User: The target is a PDZ domain-containing protein from a Chloroflexota bacterium.

Target sequence: MVGVEGMGYAISINFANSIIEQLITKGYVVRPWLGVALHSVNQWLALRYDLATDKGAFITNVASDSPADEAGLAPGDVIVGINDTEISTAEDLIQAIHSSQIDQVVKITFWRSDNKNITYATLAESPPP

Starting nanobody, numbered sequentially along the chain: QVQLAESGGGLVQAGGSLRLSCAASGRDFTFLIMGWFRQAPGKERDFVAGISWSGRRTYYADSVKGRFTITRDNYKNTLYLQMDSLKPEDTAVYYCKGLLRDLRTGEEYDVWGQGTLVTVSS

Predicted starting complex, target first:
């Protein structure tokens, strides 16, 4: 059951201890991070910026040297998919990223002007707050 | 300054049709986008339909898709909303909205009409 057989470091060092250790050593919990500032798309926003979609996560800013920057994402892009998940709002994307793993490669489907594009980003550690 | 005036509202039975008009008046402006919003009693003003300056893009709220059609006459500076297959849930004050650019200053600004009441009885 909870027996440790000379190899007992793997399971007894679980994610609960990892979270507590991070708070003690760093003062915050490290999460998967893409490095974008977002706004949810709606129909009025789509018309105002001539967007090709009325749903998605509109990128307002890309942090320098972030996974998004290295993936070639830019302000004005609209993310509509991450892996097999459809993205309709900024909150959808945030939730999908937080459910992913640090160092995970994710497929990002996005609109730039009238062109639907695909890129790949390697999620990183969130920077300190 | 620029003014928007709605017309064409009224009382109609469920299943019927209405055509709303929104006439723009003023000088030294251009529209960037135009649209229709509606406000039912006790609710916030909700997007109904919108059209870009070029007419290139139109969007509709899911609740009206397939029943309402937005069009624009650029020469008359008039926006239209054809409303077919009307339901009691469509009862609201309908507002015309424009995002404009002032040609003299380059500033963008919103303009709202005063609203026209649409009542759909069952």

All structures and binding effects here come from a model, not from measurements.

What do the binder substitutions Ile33Pro and Arg57Gln do?

Expert: Predicted binding is much weaker. Ile33 in CDR1 packs against target Trp44, Leu47 and Arg48. Arg57 in CDR2 forms salt bridges with target Asp50 and Asp114 and hydrogen-bonds to the backbone of Asp50 and Leu51. Neutral glutamine cannot supply those salt bridges, but the variant has no reliable placement, so the cause is uncertain.

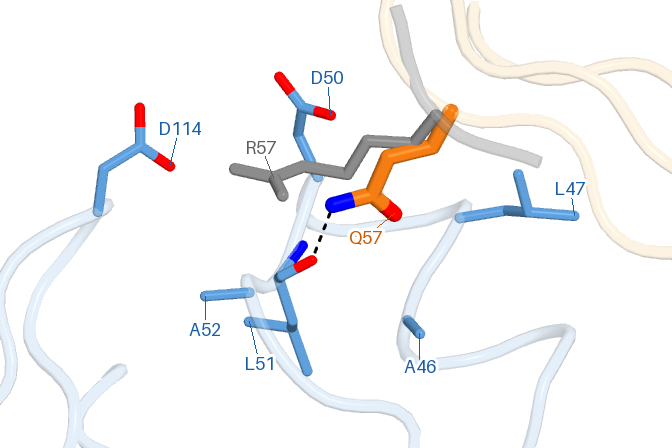
Arg57Gln near target Asp50, Leu51 and Asp114, with the old side chain gray, the new one orange and target residues blue. In every panel, a dashed line is a polar contact in that particular model; the text goes by what most predictions agree on, which may be fewer bonds.

User: What about Ser52Thr with Arg57Val?

Expert: This variant is far inferior by the score, and the model cannot place it. Ser52 only grazes target Leu47, so the likelier cause is valine, which lacks arginine's reach and charge.

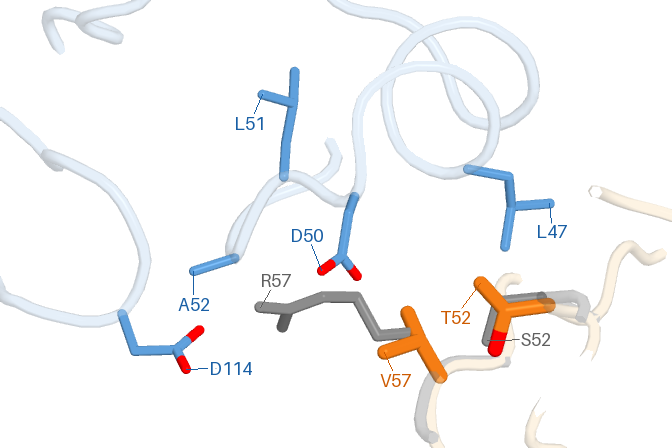
Arg57Val and Ser52Thr, overlaid on the earlier pose, near target Leu47 and Asp50.

User: And Arg57Val with Leu99Glu?

Expert: The modelled interaction again gets much weaker, with no dependable pose. Leu99 in CDR3 packs against target Arg48. Glutamate could in principle pair with that arginine, but it does not rescue a binder carrying Val57.

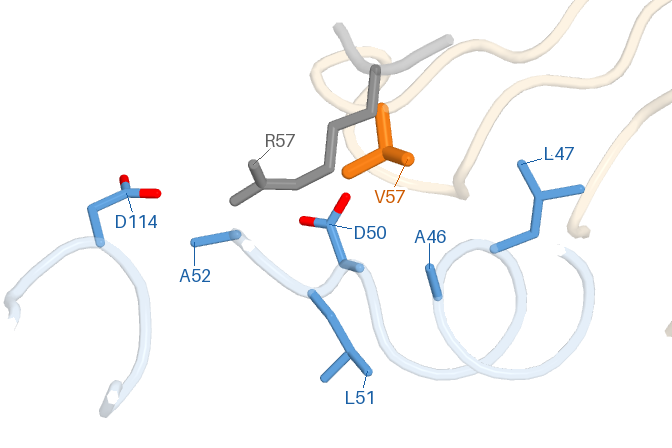
Arg57Val near target Asp50, Leu51 and Asp114.

User: How does Ile33Pro fare with Thr105Pro?

Expert: It is expected to be a weaker binder. Position 105 makes no lasting contact either way, but the binder shifts, and Pro33 keeps only target Arg48. Ser52 gains a hydrogen bond to target Asp50, while framework Phe37 loses target Trp44 and framework Phe47 loses target Gln43 and Leu47.

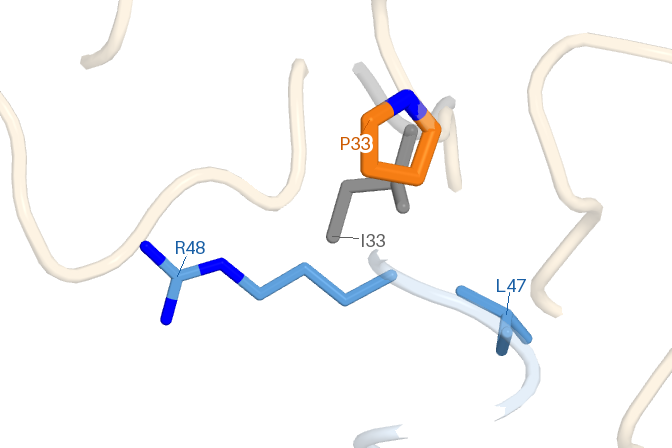
Ile33Pro near target Leu47 and Arg48, with the old binder overlaid on the new pose.

User: And Ile33Pro with Ile51Phe?

Expert: Predicted binding is stronger, and this becomes the working design. Here Pro33 keeps all three of isoleucine's partners, while binder residue 51 still just brushes target Leu47. The gains lie nearby: Leu32 packs against target Arg48, and Ser52 and Ser54 hydrogen-bond to target Asp50. The pair may settle the loops so that these hydroxyls reach the carboxylate.

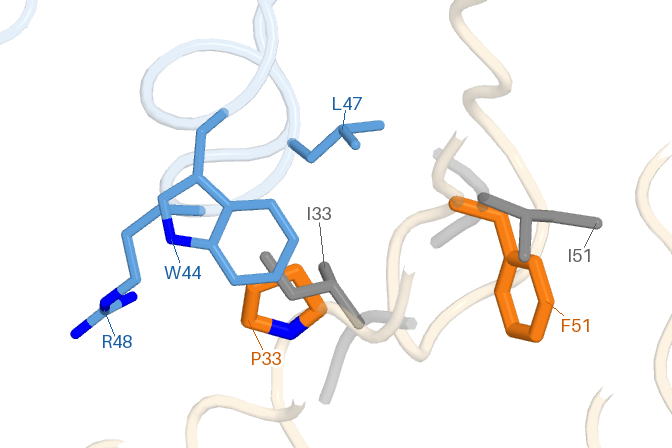
Ile33Pro and Ile51Phe near target Trp44, Leu47 and Arg48.

User: What happens with Leu32Ile and Ser52Gly?

Expert: The modelled interaction gets weaker. Ile32 loses target Arg48, and glycine has no hydroxyl to offer target Asp50. Pro33 also slips off target Trp44 and Arg48. A new hydrogen bond from Tyr59 to the backbone of target Ala46 apparently does not compensate.

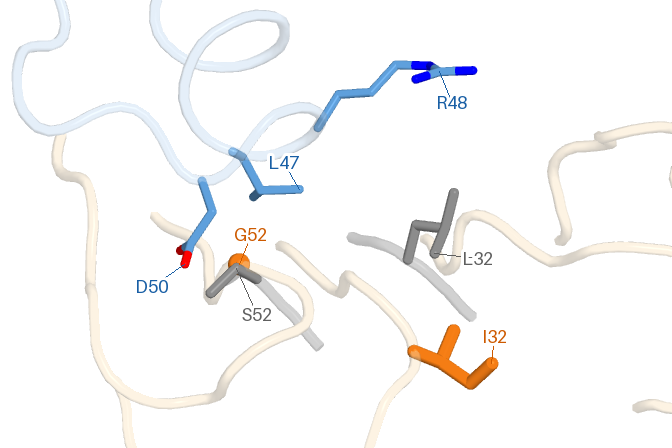
Ser52Gly and Leu32Ile near target Arg48 and Asp50.

User: What about Phe51Gln and Thr58Ile?

Expert: Predicted binding is about the same, so the working design stays. Both positions are peripheral: Gln51 skims target Leu47 as phenylalanine does, and Ile58 loses threonine's faint touch there. Leu32 and Pro33 lose target Arg48 and Ser52 loses its hydrogen bond, so the contacts do not explain the tie.

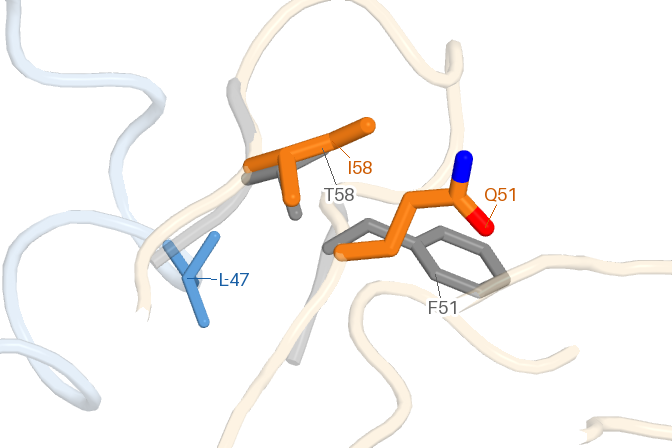
Phe51Gln and Thr58Ile near target Leu47.

User: And Leu32Met, Ser54Ala, Arg57Ser and Glu108Leu together?

Expert: The variant is far inferior by the score. Positions 32, 54 and 57 all lose steady contact, removing several bonds to target Asp50. Glu108's salt bridge to target Arg48 gives way to a backbone hydrogen bond. Binder Asp110 and Trp53 pick up Arg48, but the losses around the acidic loop probably dominate.

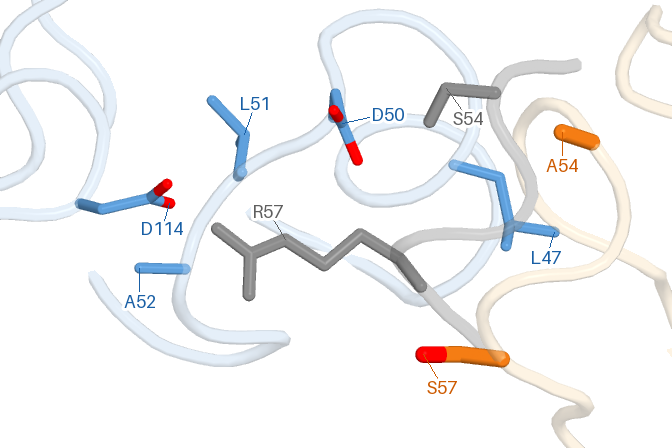
Arg57Ser and Ser54Ala near target Asp50, Leu51 and Asp114.

User: How about Pro33Ala, Phe51Ile, Trp53Arg and Asp110Asn?

Expert: Predicted binding is weaker. Ala33 keeps target Trp44 and Leu47 but loses Arg48, and binder Arg56 stops packing against target Asp50. Arg53 finds no steady partner, while Ile51 and Asn110 only graze the target. Thinner packing is a plausible cause.

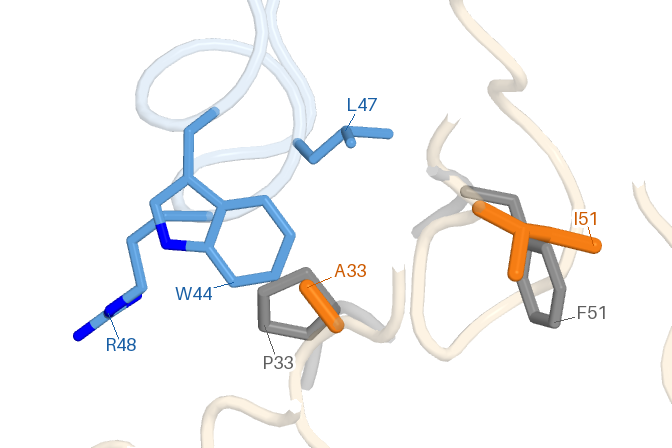
Pro33Ala and Phe51Ile near target Trp44, Leu47 and Arg48.

User: What do Leu32Pro, Gly35Arg, Ser54Glu and Leu99Gln do?

Expert: The modelled interaction gets much weaker, and no trustworthy pose emerges. Arginine may crowd target Trp44, which Gly35 lies beside, and Glu54 could repel target Asp50. Both leucines that pack against target Arg48 are replaced too, so the blame cannot be divided.

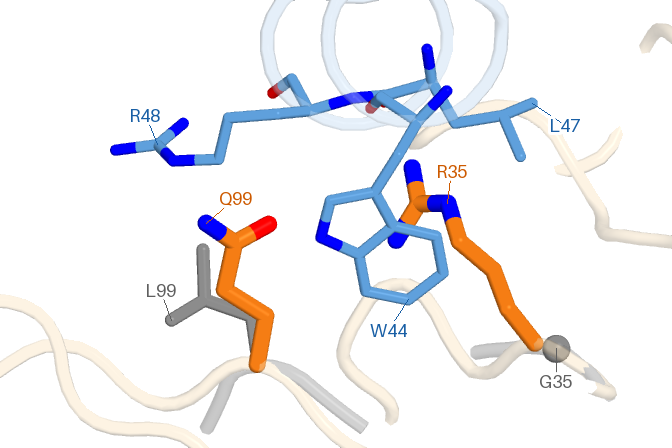
Leu99Gln and Gly35Arg, overlaid on the earlier pose, near target Trp44 and Arg48.

User: And Pro33Lys with Phe51Ile?

Expert: This is expected to be a much weaker binder, with no reliable placement. Position 51 is marginal to the interface, so lysine is the main suspect: it would bring positive charge against target Trp44, Leu47 and the already positive Arg48.

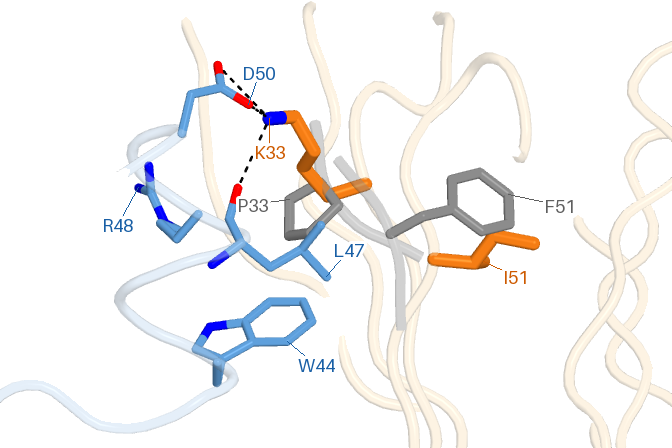
Pro33Lys and Phe51Ile near target Trp44, Leu47 and Arg48.

User: What about Arg57Lys and Tyr59Lys?

Expert: The pair is inferior by the score. Lys57 keeps the salt bridge to target Asp50 but loses Asp114 and the backbone hydrogen bonds. Lys59 gains a salt bridge to target Asp54 but gives up tyrosine's bond to the Leu51 backbone. Both serine bonds to Asp50 also disappear. Complementary charge alone seems insufficient for this loop.

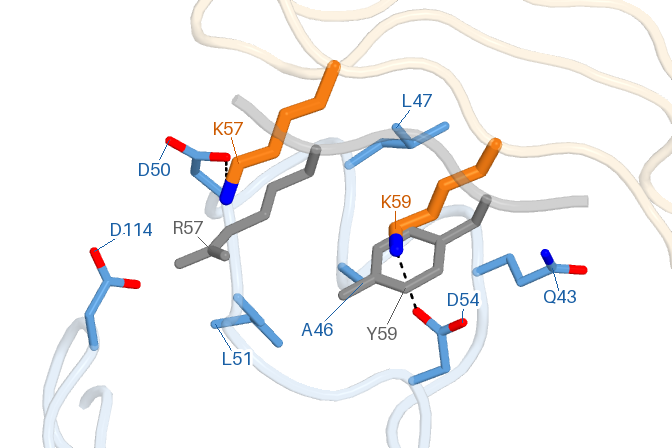
Tyr59Lys and Arg57Lys near target Asp50, Leu51 and Asp54.

User: And Thr30Arg with Phe51Ile?

Expert: Predicted binding is weaker, though neither position changes its contacts. Leu32 and Pro33 lose target Arg48, and binder Phe47 loses target Trp44. The effect appears indirect, perhaps through loop positioning.

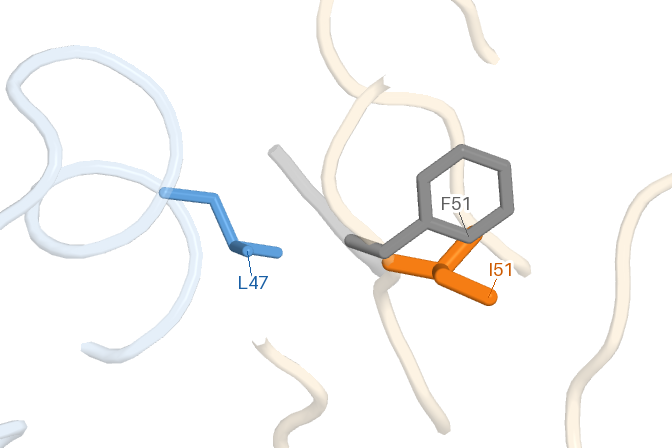
Phe51Ile near target Leu47.

User: How do Phe31Asp, Pro33Ile, Phe51Ile and Arg57Gln fare?

Expert: The modelled interaction gets much weaker, and the placement is uncertain. This amounts to the starting binder with Asp31 and Gln57. Since Phe31 has no steady contact, glutamine's inability to replace arginine at the acidic loop is the likelier explanation.

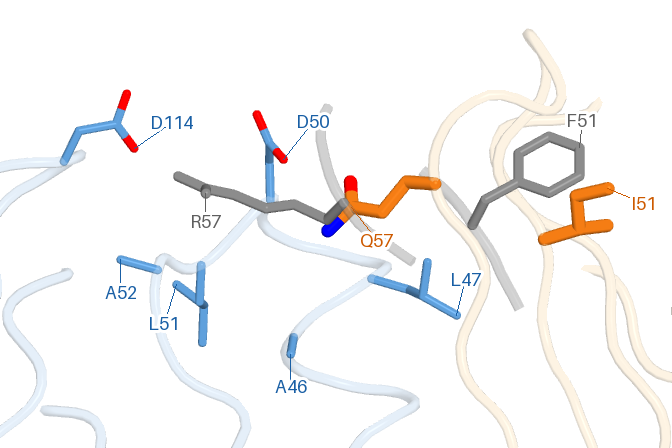
Arg57Gln and Phe51Ile near target Leu47, Asp50 and Asp114.

User: What about Pro33Lys, Ser54Ile, Tyr59Gln and Leu99Met?

Expert: Predicted binding is far weaker, with no credible pose. Besides the suspect Lys33, isoleucine removes a hydroxyl that bonds to target Asp50, and glutamine replaces a ring that packs against target Gln43, Ala46 and Leu47. Any of these could contribute.

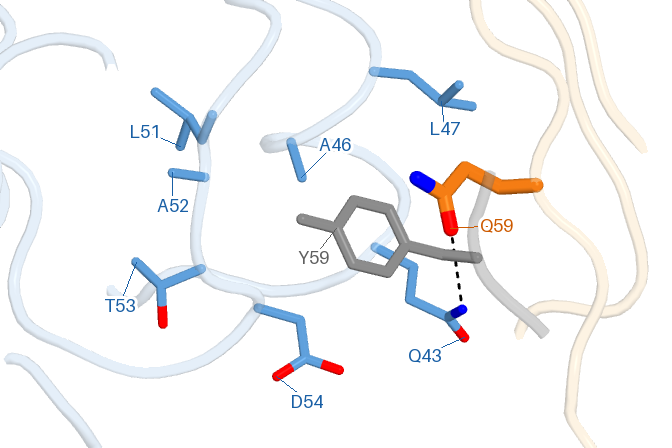
Tyr59Gln near target Gln43, Ala46 and Leu47.

User: And Pro33Lys, Gly50Leu, Leu99Phe and Glu108Trp?

Expert: This variant is far inferior by the score and cannot be placed reliably. It adds Lys33 near target Arg48 while removing Glu108's salt bridge to that residue. Leu50 and Phe99 may also crowd target Leu47 and Arg48, though nothing separates these effects.

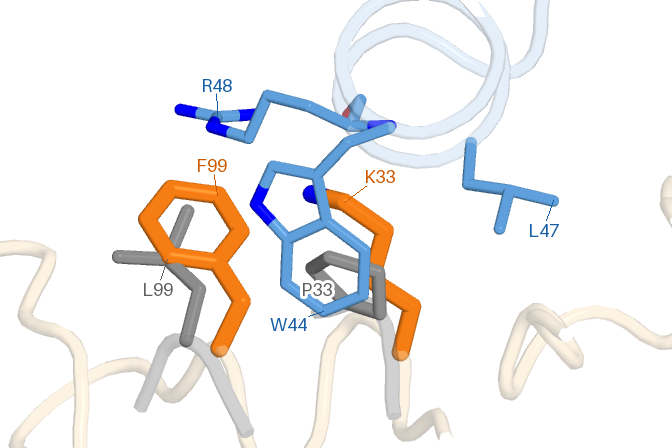
Pro33Lys and Leu99Phe, overlaid on the earlier pose, near target Leu47 and Arg48.

User: What happens with Pro33Tyr, Phe51Ile, Arg57Tyr and Tyr59Ile?

Expert: Predicted binding is stronger, making this the working design. The binder shifts, and Tyr57 packs against target Ala46, Leu47, Asp50 and Leu51 while keeping a hydrogen bond to the Leu51 backbone. Ile59 covers target Gln43, Trp44 and Leu47, Tyr33 covers Leu47 and Arg48, and Ile51 remains peripheral.

Arg57's salt bridges go, as does some packing by Leu32 and the framework, but Trp53, Ser54 and Arg56 gain contacts with target Asp50. Tyrosine may suit position 57 because it combines reach, broad packing and hydrogen bonding, although the gain belongs to the whole set.

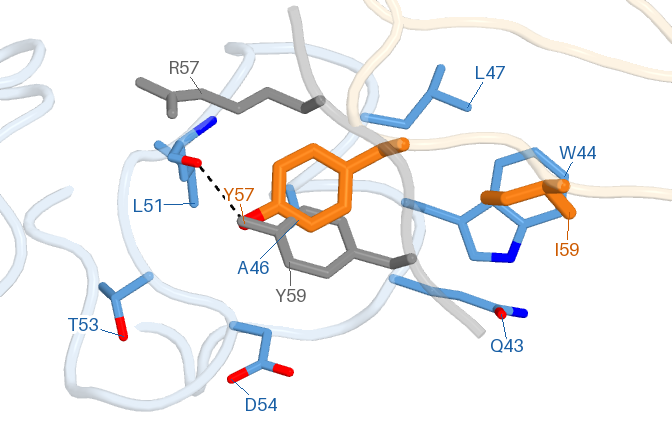
Arg57Tyr and Tyr59Ile near target Gln43, Trp44, Ala46, Leu47 and Leu51.

User: And Gly50Ala with Trp53Ser?

Expert: The modelled interaction gets stronger, and both substitutions are carried forward. Alanine's methyl group packs against target Leu47, which glycine hardly reaches. Ser53 replaces tryptophan's packing against target Asp50 with a hydrogen bond, probably a better match for a carboxylate. Either or both could account for the gain.

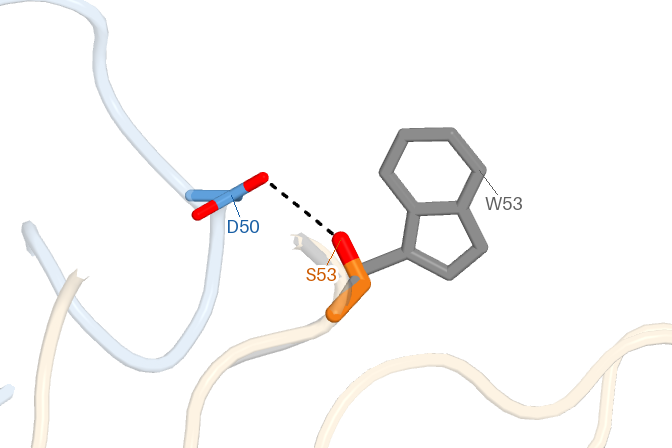
Trp53Ser near target Asp50.

User: Which design is best overall, and what does this target want?

Expert: The best carries Ile33Tyr, Gly50Ala, Trp53Ser, Arg57Tyr and Tyr59Ile. It has a confidently modelled interface and is expected to be a much stronger binder than the start.

Its sequence: QVQLAESGGGLVQAGGSLRLSCAASGRDFTFLYMGWFRQAPGKERDFVAAISSSGRYTIYADSVKGRFTITRDNYKNTLYLQMDSLKPEDTAVYYCKGLLRDLRTGEEYDVWGQGTLVTVSS

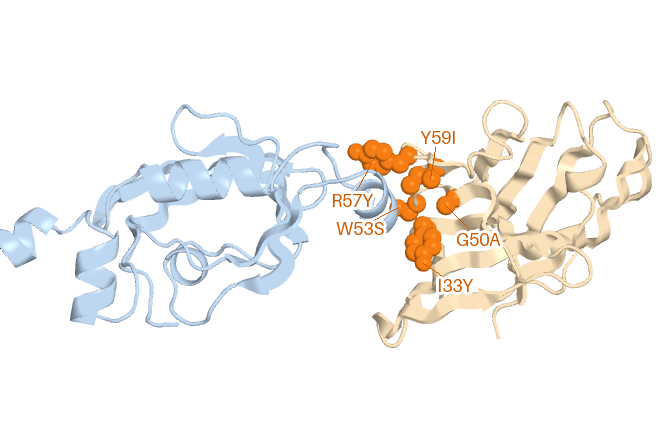
The whole final complex, with the target pale blue, the binder pale orange and side chains that differ from the start as orange spheres.

The predictions favor nonpolar cover for the target helix around Trp44 and Leu47, supplied by binder Tyr33, Phe47, Ala50, Tyr57 and Ile59. Target Arg48 suits packing from Tyr33 and Leu99 plus a salt bridge from Glu108.

At the target's acidic loop, they favor hydrogen-bond donors around Asp50: serines at binder positions 52, 53 and 54, with Arg56 bridging Asp50 and Asp114. Position 57 does best with a long side chain that both packs and bonds to the target backbone, either arginine or, alongside Tyr33 and Ile59, tyrosine.

They disfavor combinations that put lysine at 33, put glutamine, valine, serine or lysine at 57, or strip the hydroxyls from 52 and 54. Since every variant changes several residues, these individual preferences remain inferences.